Engineer: The target is 3-hydroxyacyl-CoA dehydrogenase type-2: MSAVCRSVKGLVAIITGGASGLGLATAERLVGQGATAVLLDVPSSDGEAQAKKLGKNCAFAPADVTSEKDVQAALTLAKEKFGRVDVAVNCAGIAVAVKTYNLKKSQAHTLEDFQRVINVNLIGTFNVIRLVAGEMGQNEPDQGGQRGVIINTASVAAFEGQVGQAAYSASKGGIVGMTLPIARDLAPMGIRVMTIAPDILG

The starting minibinder, our first baseline, is: MKKLTFIAGDIKQTVEFDDKNSILDILVEVLVIAMEALFVSRDGKGKKSPEAELDEVVNDFVKELKKIFKDDPKPKITVKKSKL

This is the structural model for those sequences.
């Protein structure tokens, strides 16, 4: 009898920021390997066209990650169309390059811009996690007791931020910081959590 | 030089390497490896510690990097483990 195969085949993934960049590339790879991808991205994105290109194992769910209603609708779509949610990959995010204070312009960083970055990157990621955990909780556990996997993207900026990155660094540091307590909360449900922090500048 | 930091529980591991692939291609590979390692239990006996999960993901990623570096005369891959 064969051992349990390490494979993404048959998994249903929710991917935020899925209409472009890392999220889209991840969806393309997963669909190519026999998984199913639901792309969460804003309505104005290229997500519908990308989902059609990827075919029957991909769907687009227009969603603002900070909206409970939008994220719940995306999860309902995934459940109704593909039957379950196994993986969430949080790739949605925005960045701004704004100094804390600009002496030449005598202008402080607006709180509105700071809040926007925090809302999308940090609060949006948490919103997806908390709601996805509900859907994963409905899955029958596998032979190892697992119901789902959540993978977050942070950044080296969480540790080694640059000039103009205060909001971005704070948001990504928050994702790093919440990883452990969320993992502890979700472990009894068989949901595993990992965060990956790349060095974008290389 | 590229750096990737993997975080599970209160442990992080940073992999530094120098290669010619785009950071996007590397990140896609990393995400797939993490999904495979985290989702499917190999022995069916239950939960792994965060440290064991992280070791598995990082080791699988390093193996994949070594395939990419097969033709390089002196590949340089370093792994650093620490607590958050």
């Amino acid at each position: 009898m064969s051992a349990v195969c390490r494979s993404v085949k048959g998994l249903v993934a929710i991917i935020t920021g899925g209409a472009s960049g890392l999220g889209l590339a991840t969806a393309e790879r997963l669909v190519g390997q026999g998984a199913t991808a639901v792309l969460l991205d804003v309505p104005s994105s290229d997500g519908e066209a990308q989902a059609k290109k990827l075919g029957k194992n991909c769907a687009f769910a227009p969603a603002d990650v900070t909206s409970e209603k939008d994220v719940q609708a995306a999860l309902t779509l995934a459940k109704e169309k593909f039957g379950r949610v196994d993986v969430a990959v949080n790739c949605a995010g925005i960045a701004v390059a704004v100094k804390t204070y600009n002496l030449k312009k005598s202008q402080a960083h607006t709180l509105e811009d700071f809040q926007r970055v925090i809302n999308v990157n940090l609060i949006g990621t948490f919103n997806v996690i908390r709601l996805v955990a509900g859907e994963m909780g409905q899955n029958e556990p596998d032979q190892g007791g697992q119901r789902g996997v959540i993978i977050n993207t942070a950044s080296v900026a969480a540790f080694e931020g640059q000039v103009g990155q205060a909001a971005y660094s704070a948001s990504k540091g928050g994702i790093v910081g919440m990883t452990l307590p969320i993992a502890r909360d979700l472990a009894p449900m068989g949901i595993r959590v990992m965060t990956i922090a790349p060095d974008i500048l290389g | 030089m590229k750096k990737l930091t993997f975080i599970a529980g209160d442990i992080k591991q940073t992999v530094e390497f120098d290669d010619k692939n785009s950071i996007l291609d590397i990140l896609v590979e990393v995400l797939v490896i993490a999904m495979e390692a985290l989702f499917v239990s190999r022995d069916g006996k239950g939960k792994k510690s965060p440290e064991a999960e992280l070791d598995e993901v990082v080791n699988d990623f390093v193996k994949e990097l070594k395939k990419i570096f097969k033709d390089d005369p002196k590949p340089k891959i370093t792994v650093k483990k620490s607590k958050l």

Where does it sit?

Analyst: Its first strand pairs with the target's backbone from Thr195 to Asp199. Its first helix covers a largely hydrophobic target surface including Leu22, Val89 and Val149, and its second reaches the target's Met194 and Arg192. All structures and binding outcomes here are computed, not measured.

Engineer: The binder's Ala8 grazes the target's Val193 and Met194. Is A8D affinity-enhancing, affinity-reducing or neutral?

Analyst: Affinity-reducing, by prediction. Asp8 forms a salt bridge with the target's Arg192 and rests on Met194, but stripping water from a carboxylate may cost more than the bridge repays.

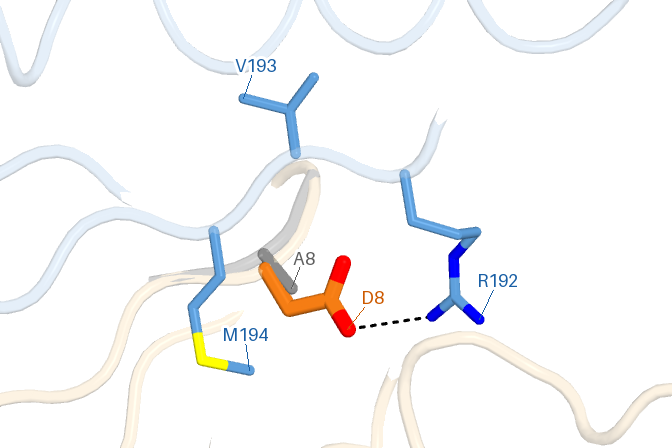
A8D beside the target's Arg192, Val193 and Met194, with the old side chain gray, the new orange and target residues blue. The close-ups each come from a single predicted structure, whose polar contacts are dashed; the text goes by what most predictions agree on, which may be fewer bonds.

Engineer: Consider E36N+F39L. Glu36 touches the target's Arg6 and Ser7, and Phe39 its Leu11, Asp86, Gly148 and Val149. Does binding rise, fall or hold?

Analyst: It is predicted to fall. Both new residues make hydrogen bonds, but Leu39 no longer reaches the target's Asp86 or Gly148. Leucine may underfill that space, though Asn36 could share the blame.

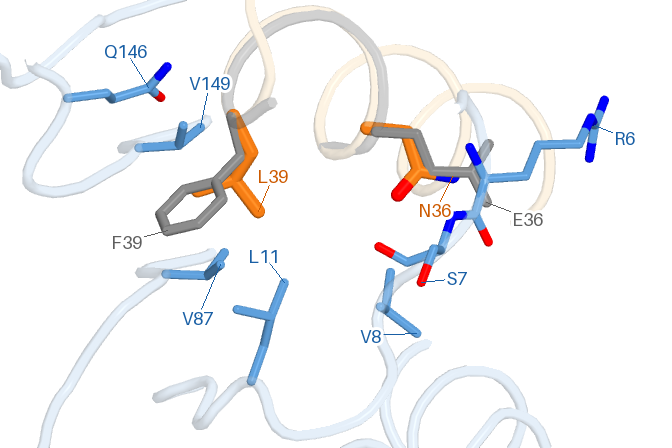
E36N+F39L near the target's Arg6, Leu11, Gln146 and Val149.

Engineer: Lys2 has no lasting contact, while Met35 sits against the target's Leu30, Val87 and Ile151. Would K2R+M35I hurt the grip?

Analyst: No, it is expected to improve it, and this becomes the baseline. Ile35 keeps those neighbors, and Arg2 brushes the target's Asp199. The stiffer isoleucine may suit this greasy pocket, but neither replacement is tested alone.

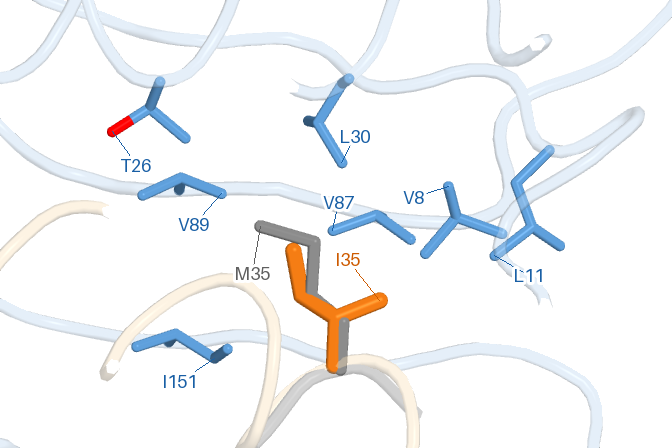
M35I among the target's Leu30, Val87 and Ile151.

Engineer: Glu53 makes a salt bridge with the target's Arg192. Would E53L outcompete the baseline?

Analyst: Yes, the predictions say it would, so it carries forward. Leu53 lies against Arg192, which also gains a hydrogen bond to the binder's Gly46 backbone. Covering arginine's hydrocarbon stem apparently outweighs pairing with its charge.

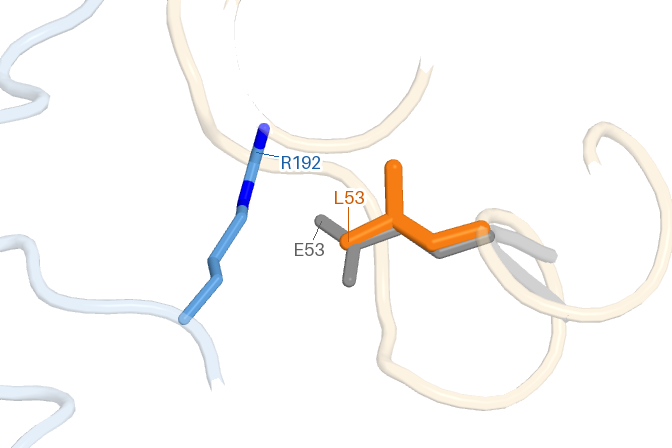
E53L next to the target's Arg192.

Engineer: Phe6 rests on the target's Ile196. Ile7 touches its Val176 and Thr195, pairing backbones with the latter. Does F6Y+I7T hurt binding?

Analyst: Yes, the predicted loss is large. The pose shifts, neither new residue holds a contact, and the binder's Lys3 and Leu4 lose their partners. Adding hydroxyls to these nonpolar anchors probably unseats the strand.

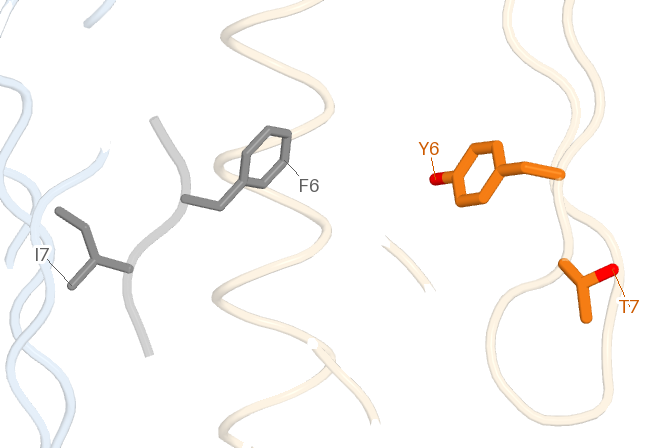
F6Y+I7T, with the old binder laid onto the new pose and no target residue close enough to draw.

Engineer: Thr5 touches the target's Phe159 and pairs backbones with its Ala197, while Val30 meets its Ile196. Would T5L+V30L tighten or loosen the grip?

Analyst: Loosen it, as modelled. Both keep their partners, but the binder's Phe6 leaves Ile196, perhaps crowded out by Leu30.

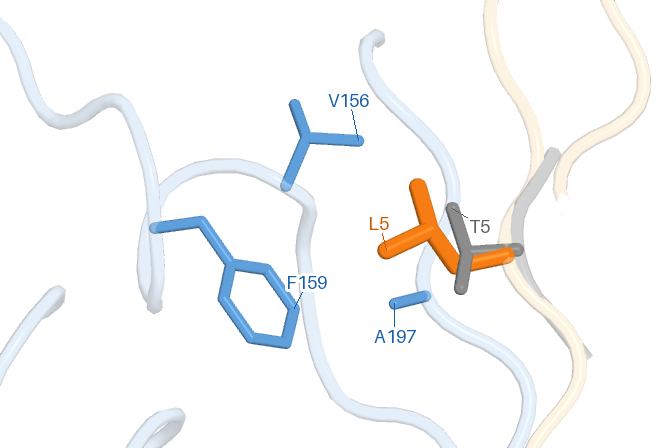
T5L beside the target's Val156, Phe159 and Ala197.

Engineer: Arg2 now hydrogen-bonds to the target's Leu201 backbone and touches its Gly202. Arg42 lies against the target's Ala3 and like-charged Arg6. How would you classify R2E+R42M?

Analyst: As reducing predicted affinity. Met42 moves to the target's Gln146, while Glu2 loses the hydrogen bond and sits near the target's Asp199. Repulsion between those acids is a plausible contributor.

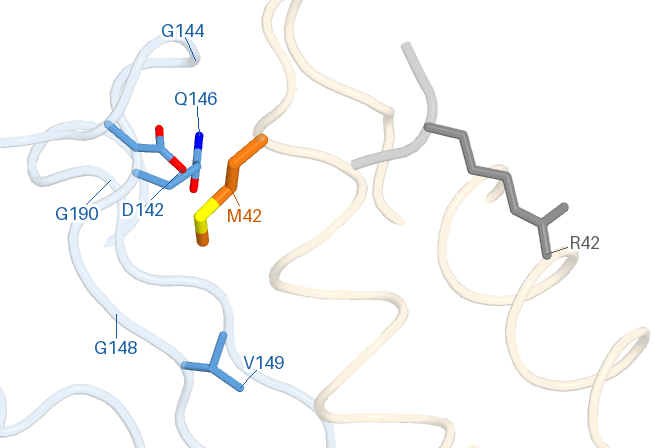
R42M near the target's Gly144, Gln146 and Val149, with the old binder laid onto the new pose.

Engineer: Consider L54S, where the leucine only skims the target's Met194. Does it raise, lower or preserve binding?

Analyst: It preserves computed binding, so the baseline stays. Ser54 also skims Met194, suggesting this position bears little load here.

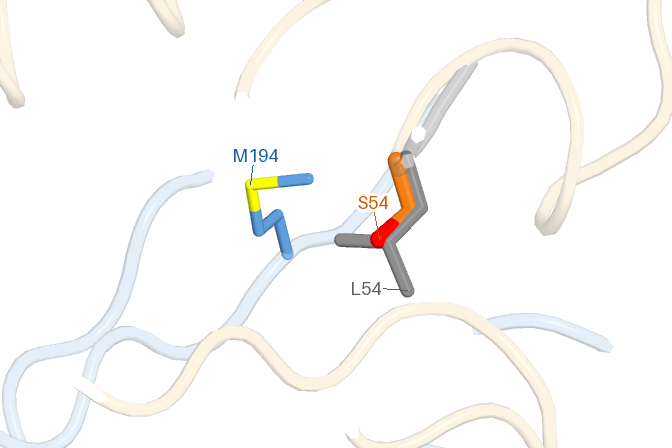
L54S near the target's Met194.

Engineer: Val30 touches the target's Ile196, and Leu53 its Arg192. Would V30Y+L53W hurt the grip?

Analyst: Yes, weaker binding is predicted. Trp53 adds the target's Met194 and Tyr30 keeps Ile196, but the binder's Phe6 loses Ile196 and its Leu31 loses Val89. The extra bulk may disturb established packing.

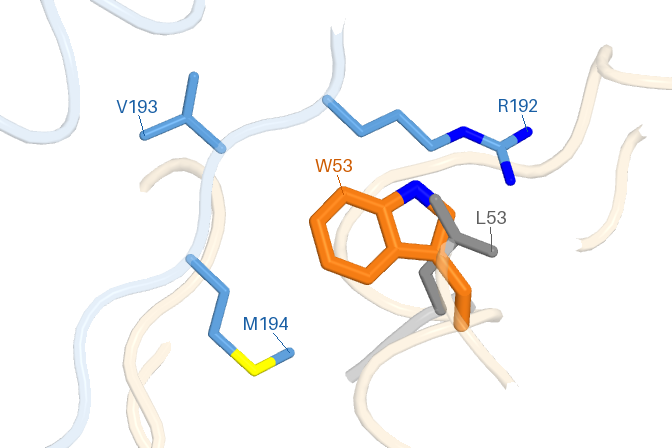
L53W beside the target's Arg192, Val193 and Met194.

Engineer: Lys45 grazes the target's Gly144, and Val57 leans on its Met194. Would K45P+V57Y outcompete the baseline?

Analyst: No, it is predicted to lose badly. Pro45 brushes the target's Gln143 and Gly144, Tyr57 stays on Met194, and the binder's Gly46 loses its bond to Arg192. Proline may distort the loop or tyrosine may be too large, but the contacts don't explain so big a drop.

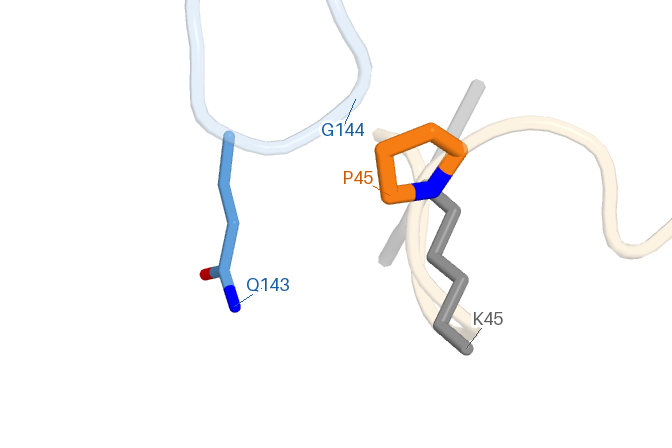
K45P near the target's Gln143 and Gly144.

Engineer: Glu36 touches the target's Arg6 and Val8, and Phe39 fills the space around its Leu11, Asp86 and Val149. Does E36I+F39Y hurt binding?

Analyst: No, predicted binding is essentially unchanged, as is the baseline. Ile36 keeps both partners, and Tyr39 retains most of its packing while hydrogen-bonding to Asp86. Keeping a ring may be what distinguishes this from the leucine round.

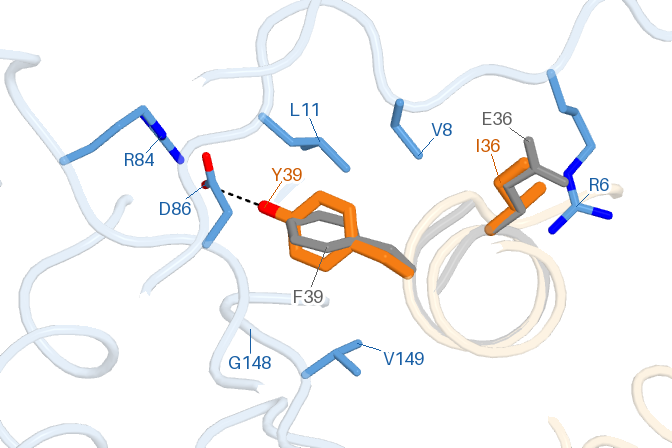
E36I+F39Y among the target's Arg6, Val8, Leu11, Asp86 and Val149.

Engineer: Arg2 contacts the target's Leu201 and Gly202. Would R2H tighten or loosen the grip?

Analyst: Neither, by prediction, so arginine stays. His2 hydrogen-bonds to the target's Asp199 instead, and one donor seems to serve about as well as another.

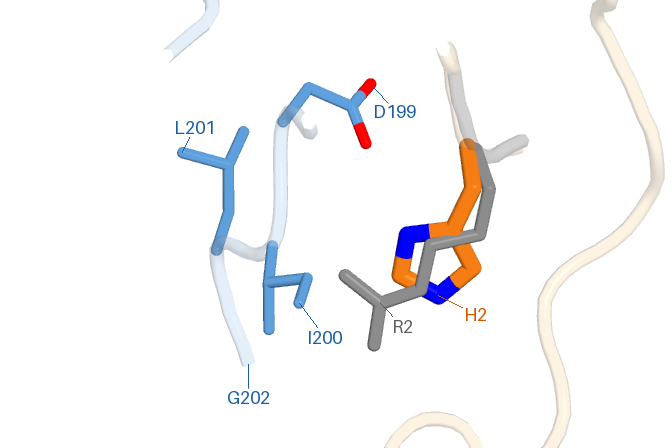
R2H beside the target's Asp199, Ile200, Leu201 and Gly202.

Engineer: Gly9 just reaches the target's Leu180, and Val30 touches its Ile196. Classify G9A+V30I.

Analyst: Affinity-reducing in the model. Both keep their partners, so direct contacts explain little. The loop may need glycine's flexibility, or position 30 may lack room, since every enlargement there so far comes in a losing pair.

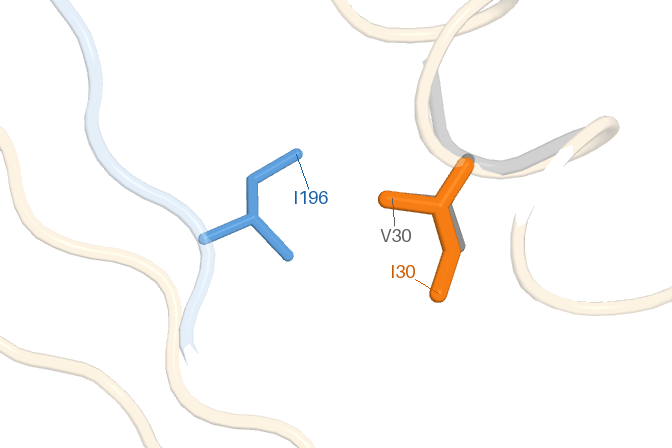
V30I against the target's Ile196.

Engineer: Consider F6H+K48R. Phe6 rests on the target's Ile196, and Lys48 brushes its Arg192. What happens to binding?

Analyst: Predicted binding drops. His6 trades Ile196 for the target's Met194, and Arg48 brings positive charge close to Arg192. Poorer hydrophobic packing and repulsion could both contribute.

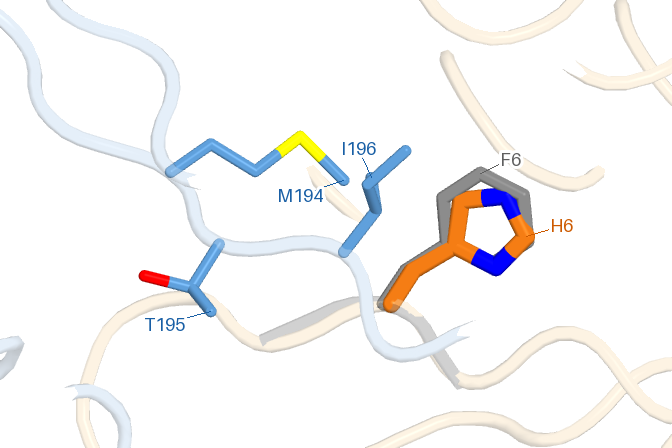
F6H near the target's Met194, Thr195 and Ile196.

Engineer: Asp10 grazes the target's Leu180, and Ala37 its Arg6 and Arg192. Would D10G+A37V hurt the grip?

Analyst: No, the modelled grip improves, making this the baseline. Gly10 and Val37 hardly meet the target, but the binder's Lys12 gains contact with Phe159, its Leu54 settles on Met194, and its Arg42 leaves Arg6. The benefit may be indirect, through an easier turn or better internal packing.

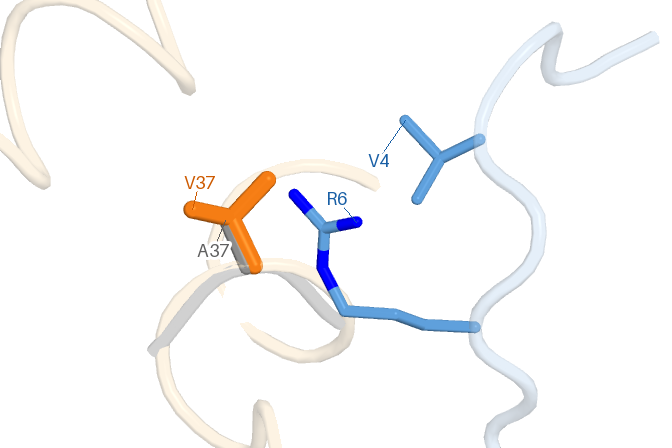
A37V near the target's Val4 and Arg6.

Engineer: Thr5 meets the target's Phe159 and Ala197, and Leu53 its Arg192. Would T5D+L53F outcompete the baseline?

Analyst: Plausibly not, as the predictions have them evenly matched, so neither replacement is kept. Asp5 retains the backbone pairing, which needs no particular side chain, and Phe53 covers Arg192 much as leucine does.

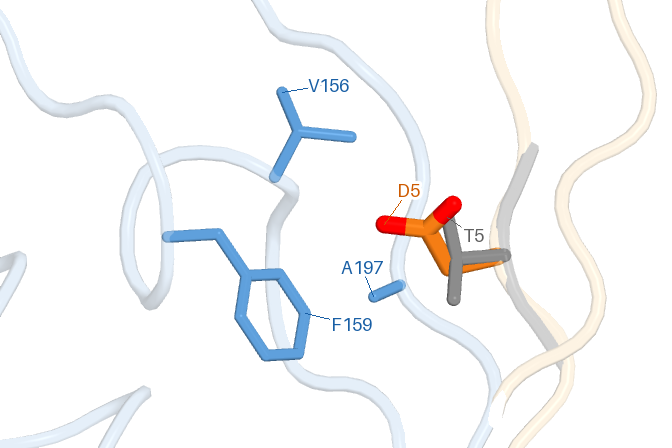
T5D beside the target's Val156, Phe159 and Ala197.

Engineer: Arg42 now has no stable contact. Does R42I hurt binding?

Analyst: No, computed binding stays about level, and arginine remains. Ile42 finds no lasting partner either, which probably explains the indifference.

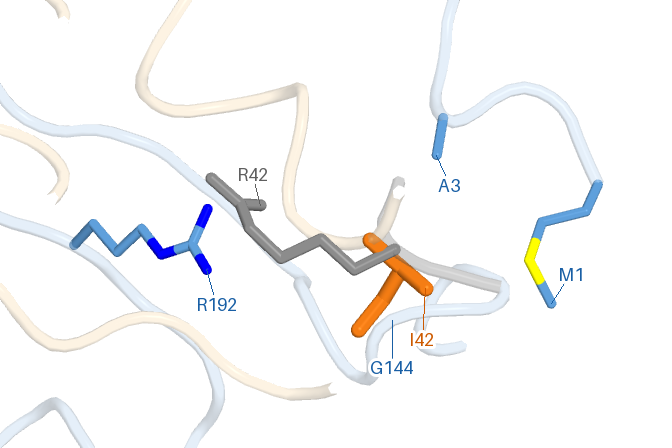
R42I with the target's Met1, Ala3, Gly144 and Arg192.

Engineer: Which design comes out best?

Analyst: The one carrying K2R+D10G+M35I+A37V+E53L, predicted to bind far better than the start, with a confidently modelled interface: MRKLTFIAGGIKQTVEFDDKNSILDILVEVLVIAIEVLFVSRDGKGKKSPEALLDEVVNDFVKELKKIFKDDPKPKITVKKSKL

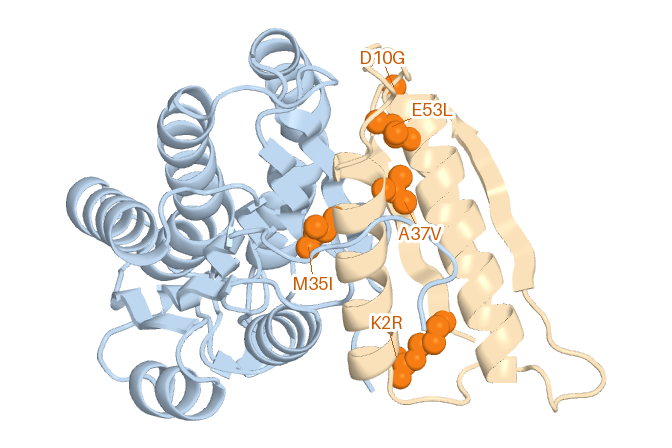
The final complex, with the target pale blue, the binder pale orange and side chains that differ from the start as orange spheres.

Engineer: So what does this target want?

Analyst: The predictions favor a strand paired with the target's Thr195 to Asp199, anchored by nonpolar Phe6 and Ile7, with Lys3 bridging to the target's Glu160 and a hydrogen-bond donor at binder position 2. On the binder's first helix they favor hydrophobic Leu27, Leu31, Ile35 and Leu38, a small valine at 30 and an aromatic ring at 39. On its second, they favor leucine or phenylalanine at 53 against the target's Arg192, and valine at 57 on Met194.

They argue against an acid at binder position 8. More tentatively, since the evidence comes from paired replacements, they disfavor an acid at 2, polar groups at 6 and 7, extra bulk at 30 or 57, proline at 45 and positive charge crowding the target's Arg192.